Designing a minibinder for a LexA family repressor

The target is a bacterial transcriptional repressor of the LexA family: MNLTFTERQGQFLAYIHQYSLVNGCTPAEADMQRFFQITPPSVHSMVLTLERRGFIRRVAGQARSITLAIAPESLPSLLRVQPTSGQT

The starting design is a 90-residue minibinder: SNLSKKDRKLAESFLEGFDKVLKENGLDANNKKDVAKALKLLRQNEAFDEPVDFFMEMYDKLYIEKYRHISDHKEITLLVVRYLKKEVAQ

The site is mostly helical. It includes the target's Thr6, Arg8 and Gln9, a loop carrying Ile38 and Thr39, and a helical stretch presenting Pro41, Ser42, Ser45, Arg52 and Arg53. The binder faces it mainly with helix 3, with further contacts from helices 2 and 4 and a loop.

All structures and binding outcomes here come from computation, not from measurement. Each mutant is made from, and compared with, the current lead, which at first is the starting design.

Problem: The binder's Arg43, in helix 2, rests against the target's Ser45 and hydrogen-bonds to it, and also makes a backbone hydrogen bond to Arg52. What does R43G do?

Solution: Predicted affinity hardly moves, and the replacement is not kept. Gly43 loses Ser45 but retains the backbone bond, so the arginine side chain seems to bring little net benefit.

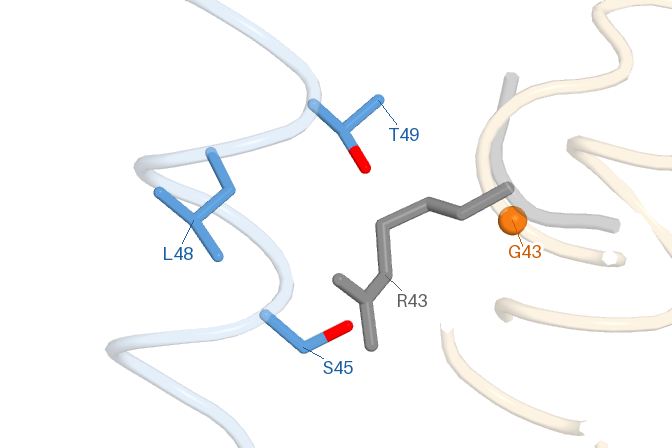
R43G, with the old side chain in gray, the new residue in orange and the target's Ser45, Leu48 and Thr49 in blue. The close-ups each come from a single predicted structure, whose polar contacts are dashed; the text counts only contacts that most of the models share.

Problem: Met56, in the binder's helix 3, lies against the target's Ser42. How does M56S fare?

Solution: The modelled interface deteriorates, and the mutant cannot be placed reliably on the target. Serine is probably too short to cover the surface that methionine reaches.

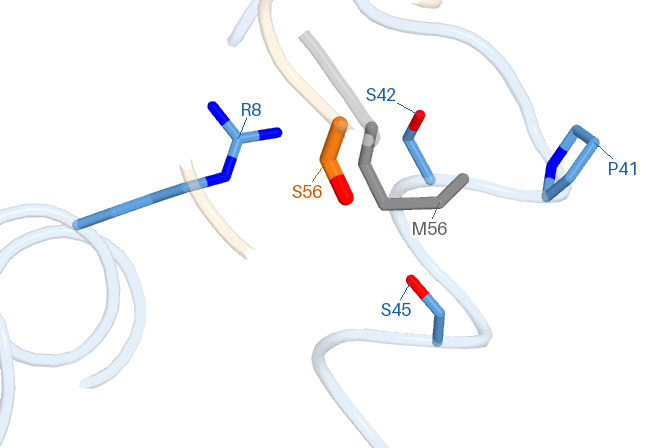
M56S with the target's Arg8, Pro41, Ser42 and Ser45.

Problem: The binder's Arg43 meets the target's Ser45 and Arg52, while Met56 meets Ser42. What happens with R43Q and M56K together?

Solution: The pair is expected to reduce affinity sharply, and no clear binding mode emerges. Lysine may bring an unwelcome charge near the target's Arg8, though its effect cannot be separated from the glutamine's.

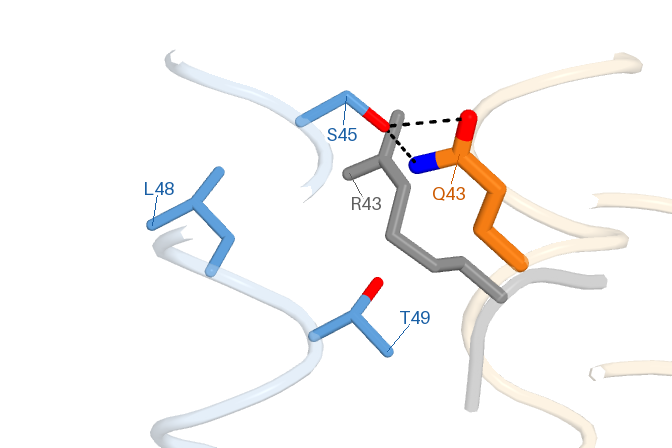
R43Q with the target's Ser45, Leu48 and Thr49.

Problem: Gln44, in the binder's helix 2, grazes the target's Arg52. Asp60, in helix 3, sits against the target's Ile38 and hydrogen-bonds to Ser42 and to the side chain and backbone of Thr39. What about Q44F with D60E?

Solution: The modelled interface deteriorates badly, leaving the binder's position uncertain. Glutamate keeps the charge but may overshoot the hydrogen-bonding groups that aspartate fits. The bulky phenylalanine could also contribute.

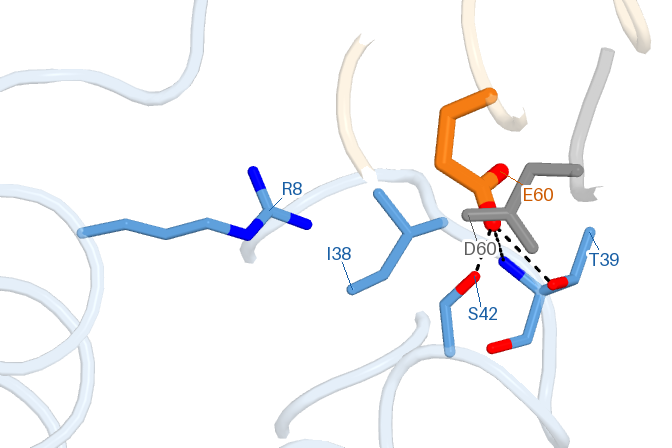
D60E with the target's Arg8, Ile38, Thr39 and Ser42.

Problem: The binder's Tyr59, in helix 3, leans on the target's Thr39 and Pro41. What is the effect of Y59R?

Solution: This replacement is expected to reduce affinity, and it yields no dependable model of the complex. Aromatic rings pack well against proline, and a flexible, charged arginine is probably a poor substitute.

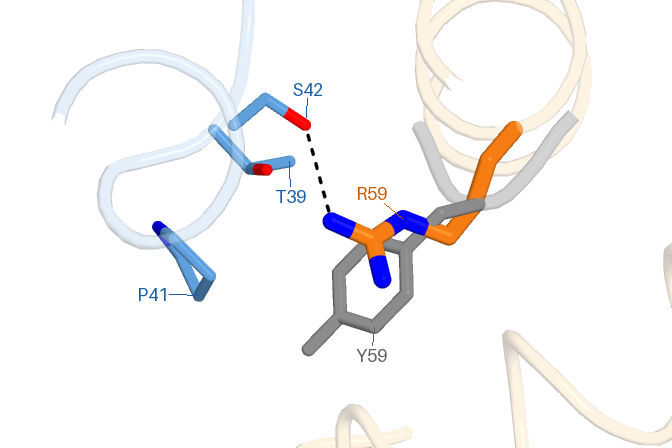
Y59R beside the target's Thr39, Pro41 and Ser42.

Problem: In the binder's helix 3, Asp49 hydrogen-bonds to the target's Gln9 and forms salt bridges with Arg52 and Arg53. Asp53, a turn along, hydrogen-bonds to the target's Thr6 and touches Arg8. What follows from D49P plus D53S?

Solution: A large loss of affinity is predicted, with no settled arrangement of the proteins. Both replacements remove negative charge from beside target arginines, and proline may also disturb the helix. Either could be responsible.

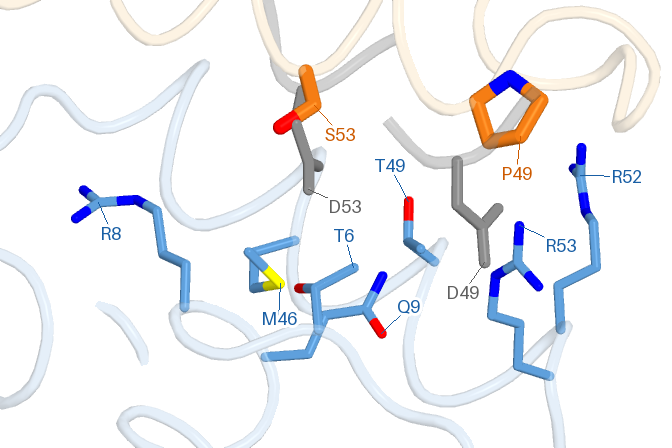
D49P and D53S with the target's Thr6, Arg8, Gln9, Arg52 and Arg53.

Problem: The binder's Gln44 only brushes the target's Arg52, and Thr77, in helix 4, has no consistent target contact. What do Q44D and T77I do?

Solution: The modelled interface improves greatly, and this mutant becomes the current lead. The contacts do not explain why: Asp44 still only brushes Arg52, and Ile77 finds no steady partner. Aspartate may add electrostatic attraction, or isoleucine may stabilize the binder's fold, but neither is tested alone.

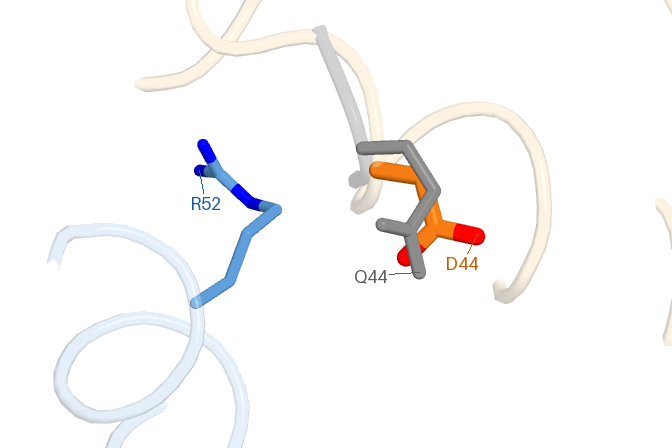
Q44D beside the target's Arg52.

Problem: The binder's Asp49 bonds with the target's Gln9, Arg52 and Arg53. How does D49Y compare?

Solution: It is expected to reduce affinity severely, and the binder's placement becomes unreliable. Tyrosine cannot form salt bridges, and its ring may crowd this polar spot.

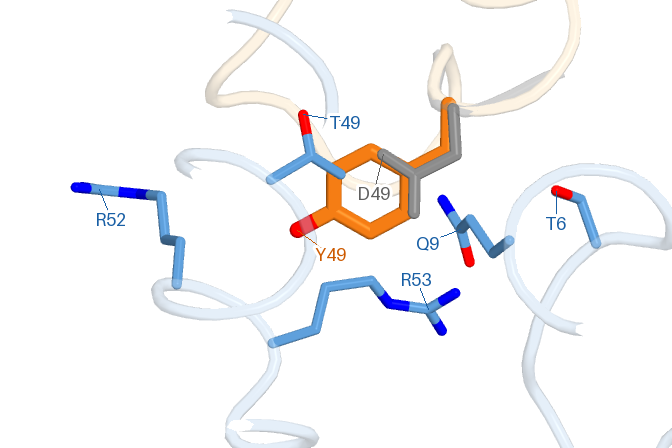
D49Y with the target's Thr6, Gln9, Thr49, Arg52 and Arg53.

Problem: Further along helix 3 from Asp49 and its target partners Gln9, Arg52 and Arg53, the binder's Glu57 lies against the target's Arg8 in a salt bridge. What if the acids trade places, as D49E and E57D?

Solution: The modelled interface deteriorates steeply, and no trustworthy pose is found. Net charge is unchanged, which suggests that side-chain length matters at one position or both.

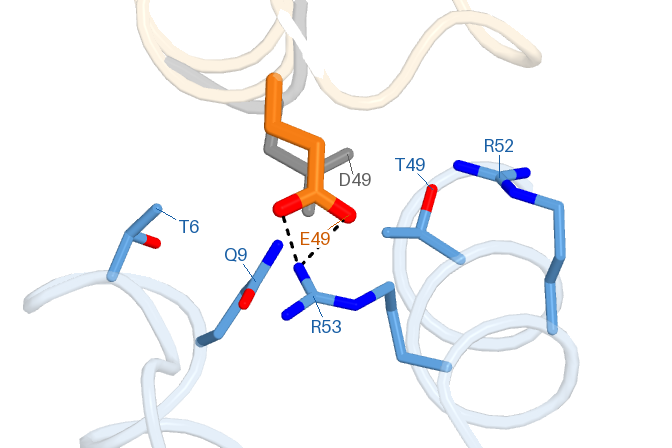
D49E, from the double mutant, with the target's Gln9, Arg52 and Arg53.

Problem: What does D49E do alone, lengthening the binder's acid that meets the target's Gln9, Arg52 and Arg53?

Solution: Even alone, it is expected to reduce affinity greatly. Glu49 keeps those partners and adds packing against the target's Thr49 and Arg53, but the binder's Glu50 and Asp53 lose hold of the target's Thr6. The extra methylene probably nudges this end of helix 3 out of position.

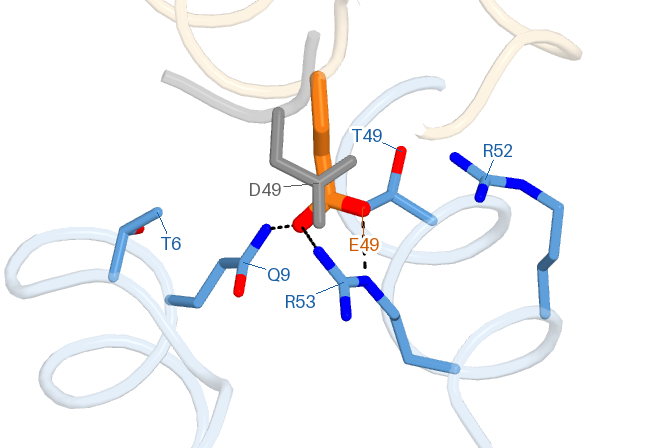
D49E with the target's Thr6, Gln9, Thr49, Arg52 and Arg53.

Problem: The binder's Arg43 still contacts the target's Ser45 and Arg52. What does R43G do alongside Asp44 and Ile77?

Solution: This time the modelled interface improves, and Gly43 joins the current lead. Its backbone hydrogen bond goes to the target's Arg53, which loses a salt bridge with the binder's Glu46. Removing a long, positive side chain may help neighboring Asp44 approach the target's arginines, which would explain why the same replacement makes little difference in the starting design.

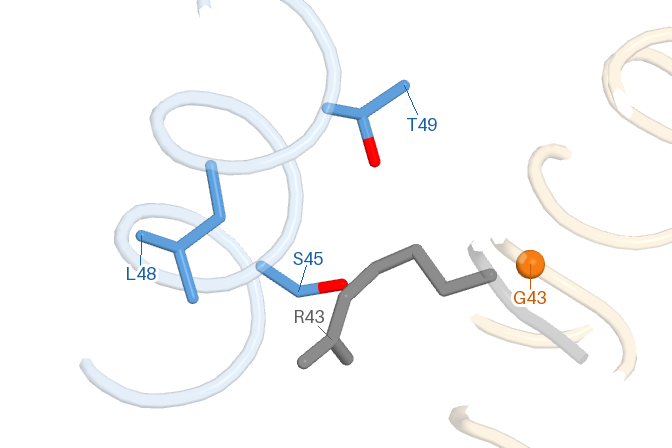
R43G with the target's Ser45, Leu48 and Thr49.

Problem: The binder's Gly43 has that backbone bond to the target's Arg53. Its Asp60 now forms a salt bridge with the target's Arg8, besides contacting Ile38, Thr39 and Ser42. What comes of G43E with D60N?

Solution: Predicted affinity falls sharply, and the complex is poorly defined. Asparagine has aspartate's size but lacks its charge and turns a hydrogen-bond acceptor into a donor. That is a plausible cause, although Glu43 may share the blame.

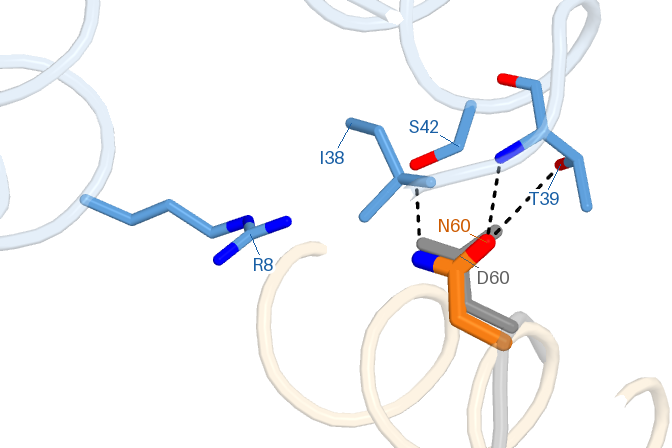
D60N with the target's Arg8, Ile38, Thr39 and Ser42.

Problem: The binder's Met56 rests on the target's Ser42. What does M56W bring?

Solution: It is expected to enhance affinity and is carried forward. Trp56 spreads across the target's Pro41, Ser42 and Ser45 and hydrogen-bonds to Ser45. The indole likely suits these small residues because it offers a broad, flat face along with an NH donor. The binder's Glu57 loses its packing against the target's Arg8 but keeps the salt bridge.

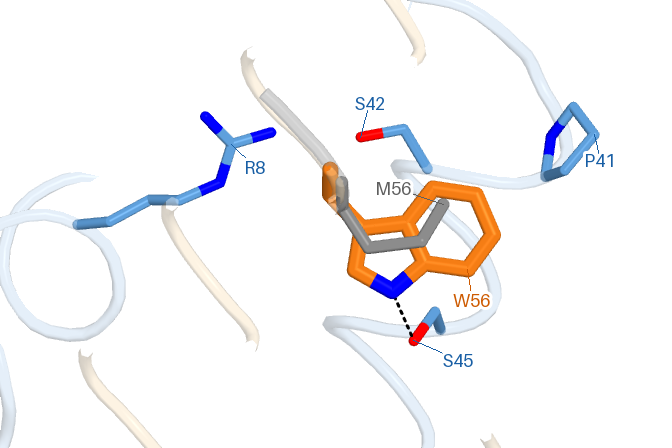
M56W with the target's Arg8, Pro41, Ser42 and Ser45.

Problem: With the binder's Trp56 covering the target's Pro41, Ser42 and Ser45, how does W56L fare?

Solution: The modelled interface deteriorates markedly. Leu56 scarcely reaches the serines and loses both Pro41 and the hydrogen bond. Hydrophobicity alone appears insufficient without the reach of a larger side chain.

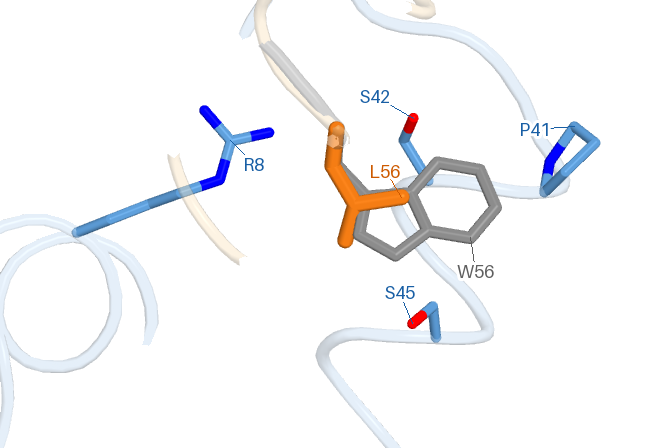
W56L with the target's Arg8, Pro41, Ser42 and Ser45.

Problem: In the current lead, Asp44 now presses against the target's Arg52 and forms a salt bridge with it. What does D44E change?

Solution: Expected affinity stays about level, and Asp44 remains. Glu44 touches Arg52 without the salt bridge, so a nearby negative charge may matter more here than an exact pairing.

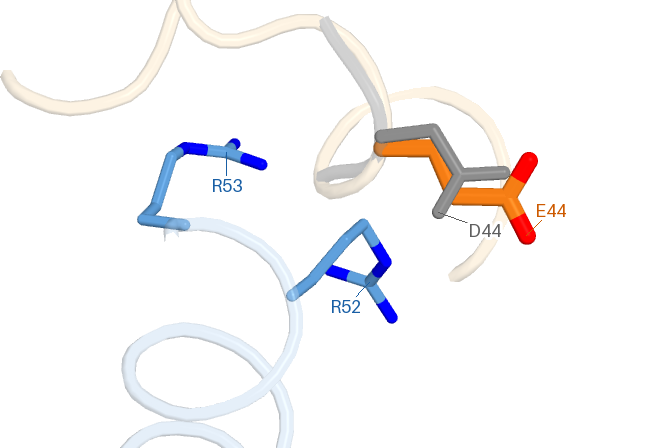
D44E beside the target's Arg52 and Arg53.

Problem: Ile64, in the binder's helix 3, makes no lasting contact with the target. What happens with I64E?

Solution: The modelled interface is essentially unchanged, and the current lead stands. Glu64 finds no stable partner either, presumably because it lies outside the binding surface.

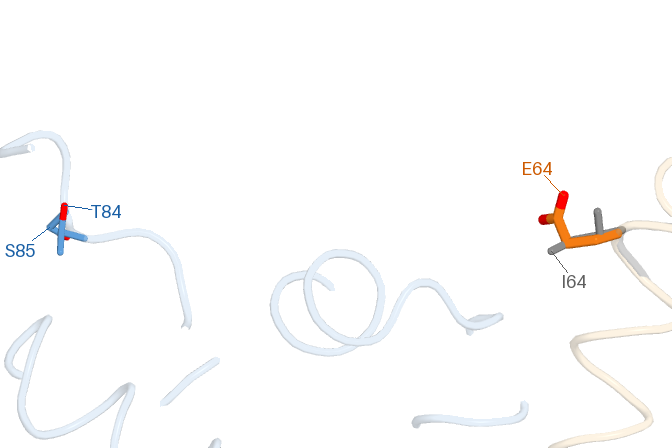
I64E with the target's Thr84 and Ser85.

Problem: The binder's Glu57 and Asp60 both pair with the target's Arg8, and Asp60 also engages Ile38, Thr39 and Ser42. What is the result of E57V with D60L?

Solution: Together they are expected to reduce affinity drastically, and no convincing bound position remains. Neither new side chain can form salt bridges or hydrogen bonds, which probably leaves polar target groups unsatisfied. Each replacement's share is unknown.

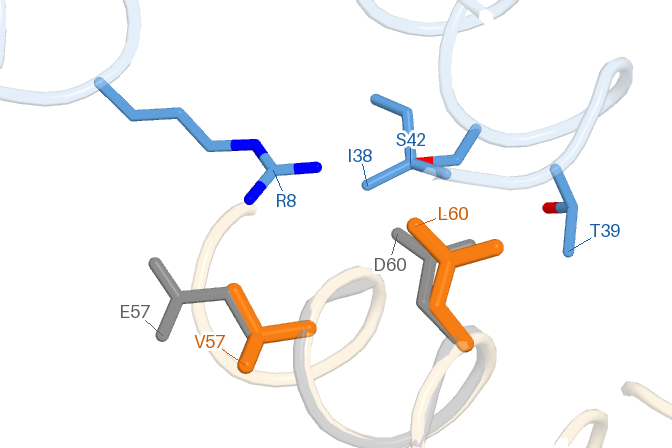
D60L and E57V, laid onto the earlier design's pose, with the target's Arg8, Ile38, Thr39 and Ser42.

Problem: The binder's Glu57 pairs with the target's Arg8, and its Tyr63, also in helix 3, lies against the target's Thr39. What about E57F with Y63I?

Solution: The modelled interface deteriorates. Phe57 merely skims Arg8, and Ile63 hardly reaches Thr39. The lost salt bridge, the thinner packing or both may account for it.

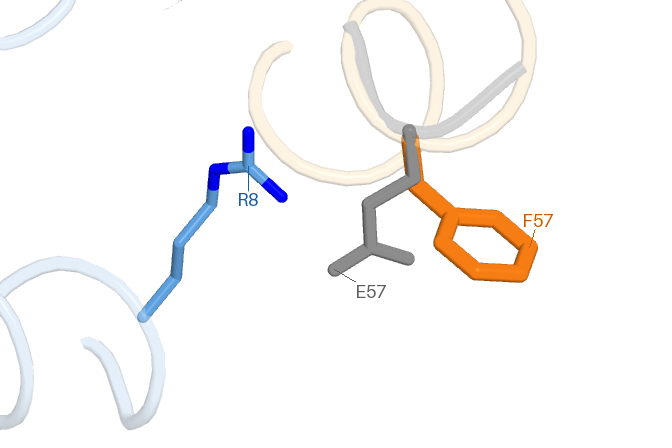
E57F beside the target's Arg8.

The best design overall carries R43G, Q44D, M56W and T77I: SNLSKKDRKLAESFLEGFDKVLKENGLDANNKKDVAKALKLLGDNEAFDEPVDFFWEMYDKLYIEKYRHISDHKEIILLVVRYLKKEVAQ

Its interface is modelled with confidence and is predicted to be far better than that of the starting design.

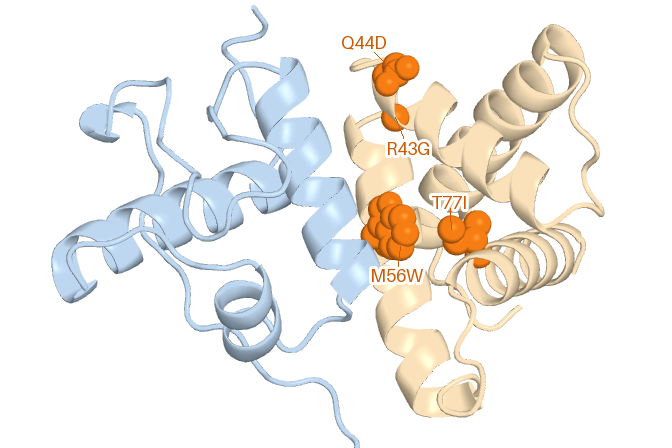
The final complex, with the target in pale blue, the binder in pale orange and side chains that differ from the start as orange spheres.

The predictions favor a binder helix that offers precisely placed acids to this arginine-rich site. The clearest case is the binder's Asp49, facing the target's Gln9 and Arg53, where even glutamate is costly. The binder's Asp60 engages the target's Arg8, Thr39 and Ser42, while its Asp53 and Glu57 engage Thr6 and Arg8. These acids look worth keeping too, although they are only ever replaced in double mutants.

Around the target's Thr39, Pro41 and Ser45, the predictions favor aromatic side chains: tryptophan at binder position 56, tyrosine at 59 and, less certainly, tyrosine at 63. Near the target's Arg52 and Arg53, they favor glycine at binder position 43 next to either acid at 44, though the benefit of that acid is never separated from that of Ile77.

The predictions weigh against resizing or neutralizing those helix 3 acids, putting a short side chain at binder position 56, or bringing positive charge into the aromatic patch.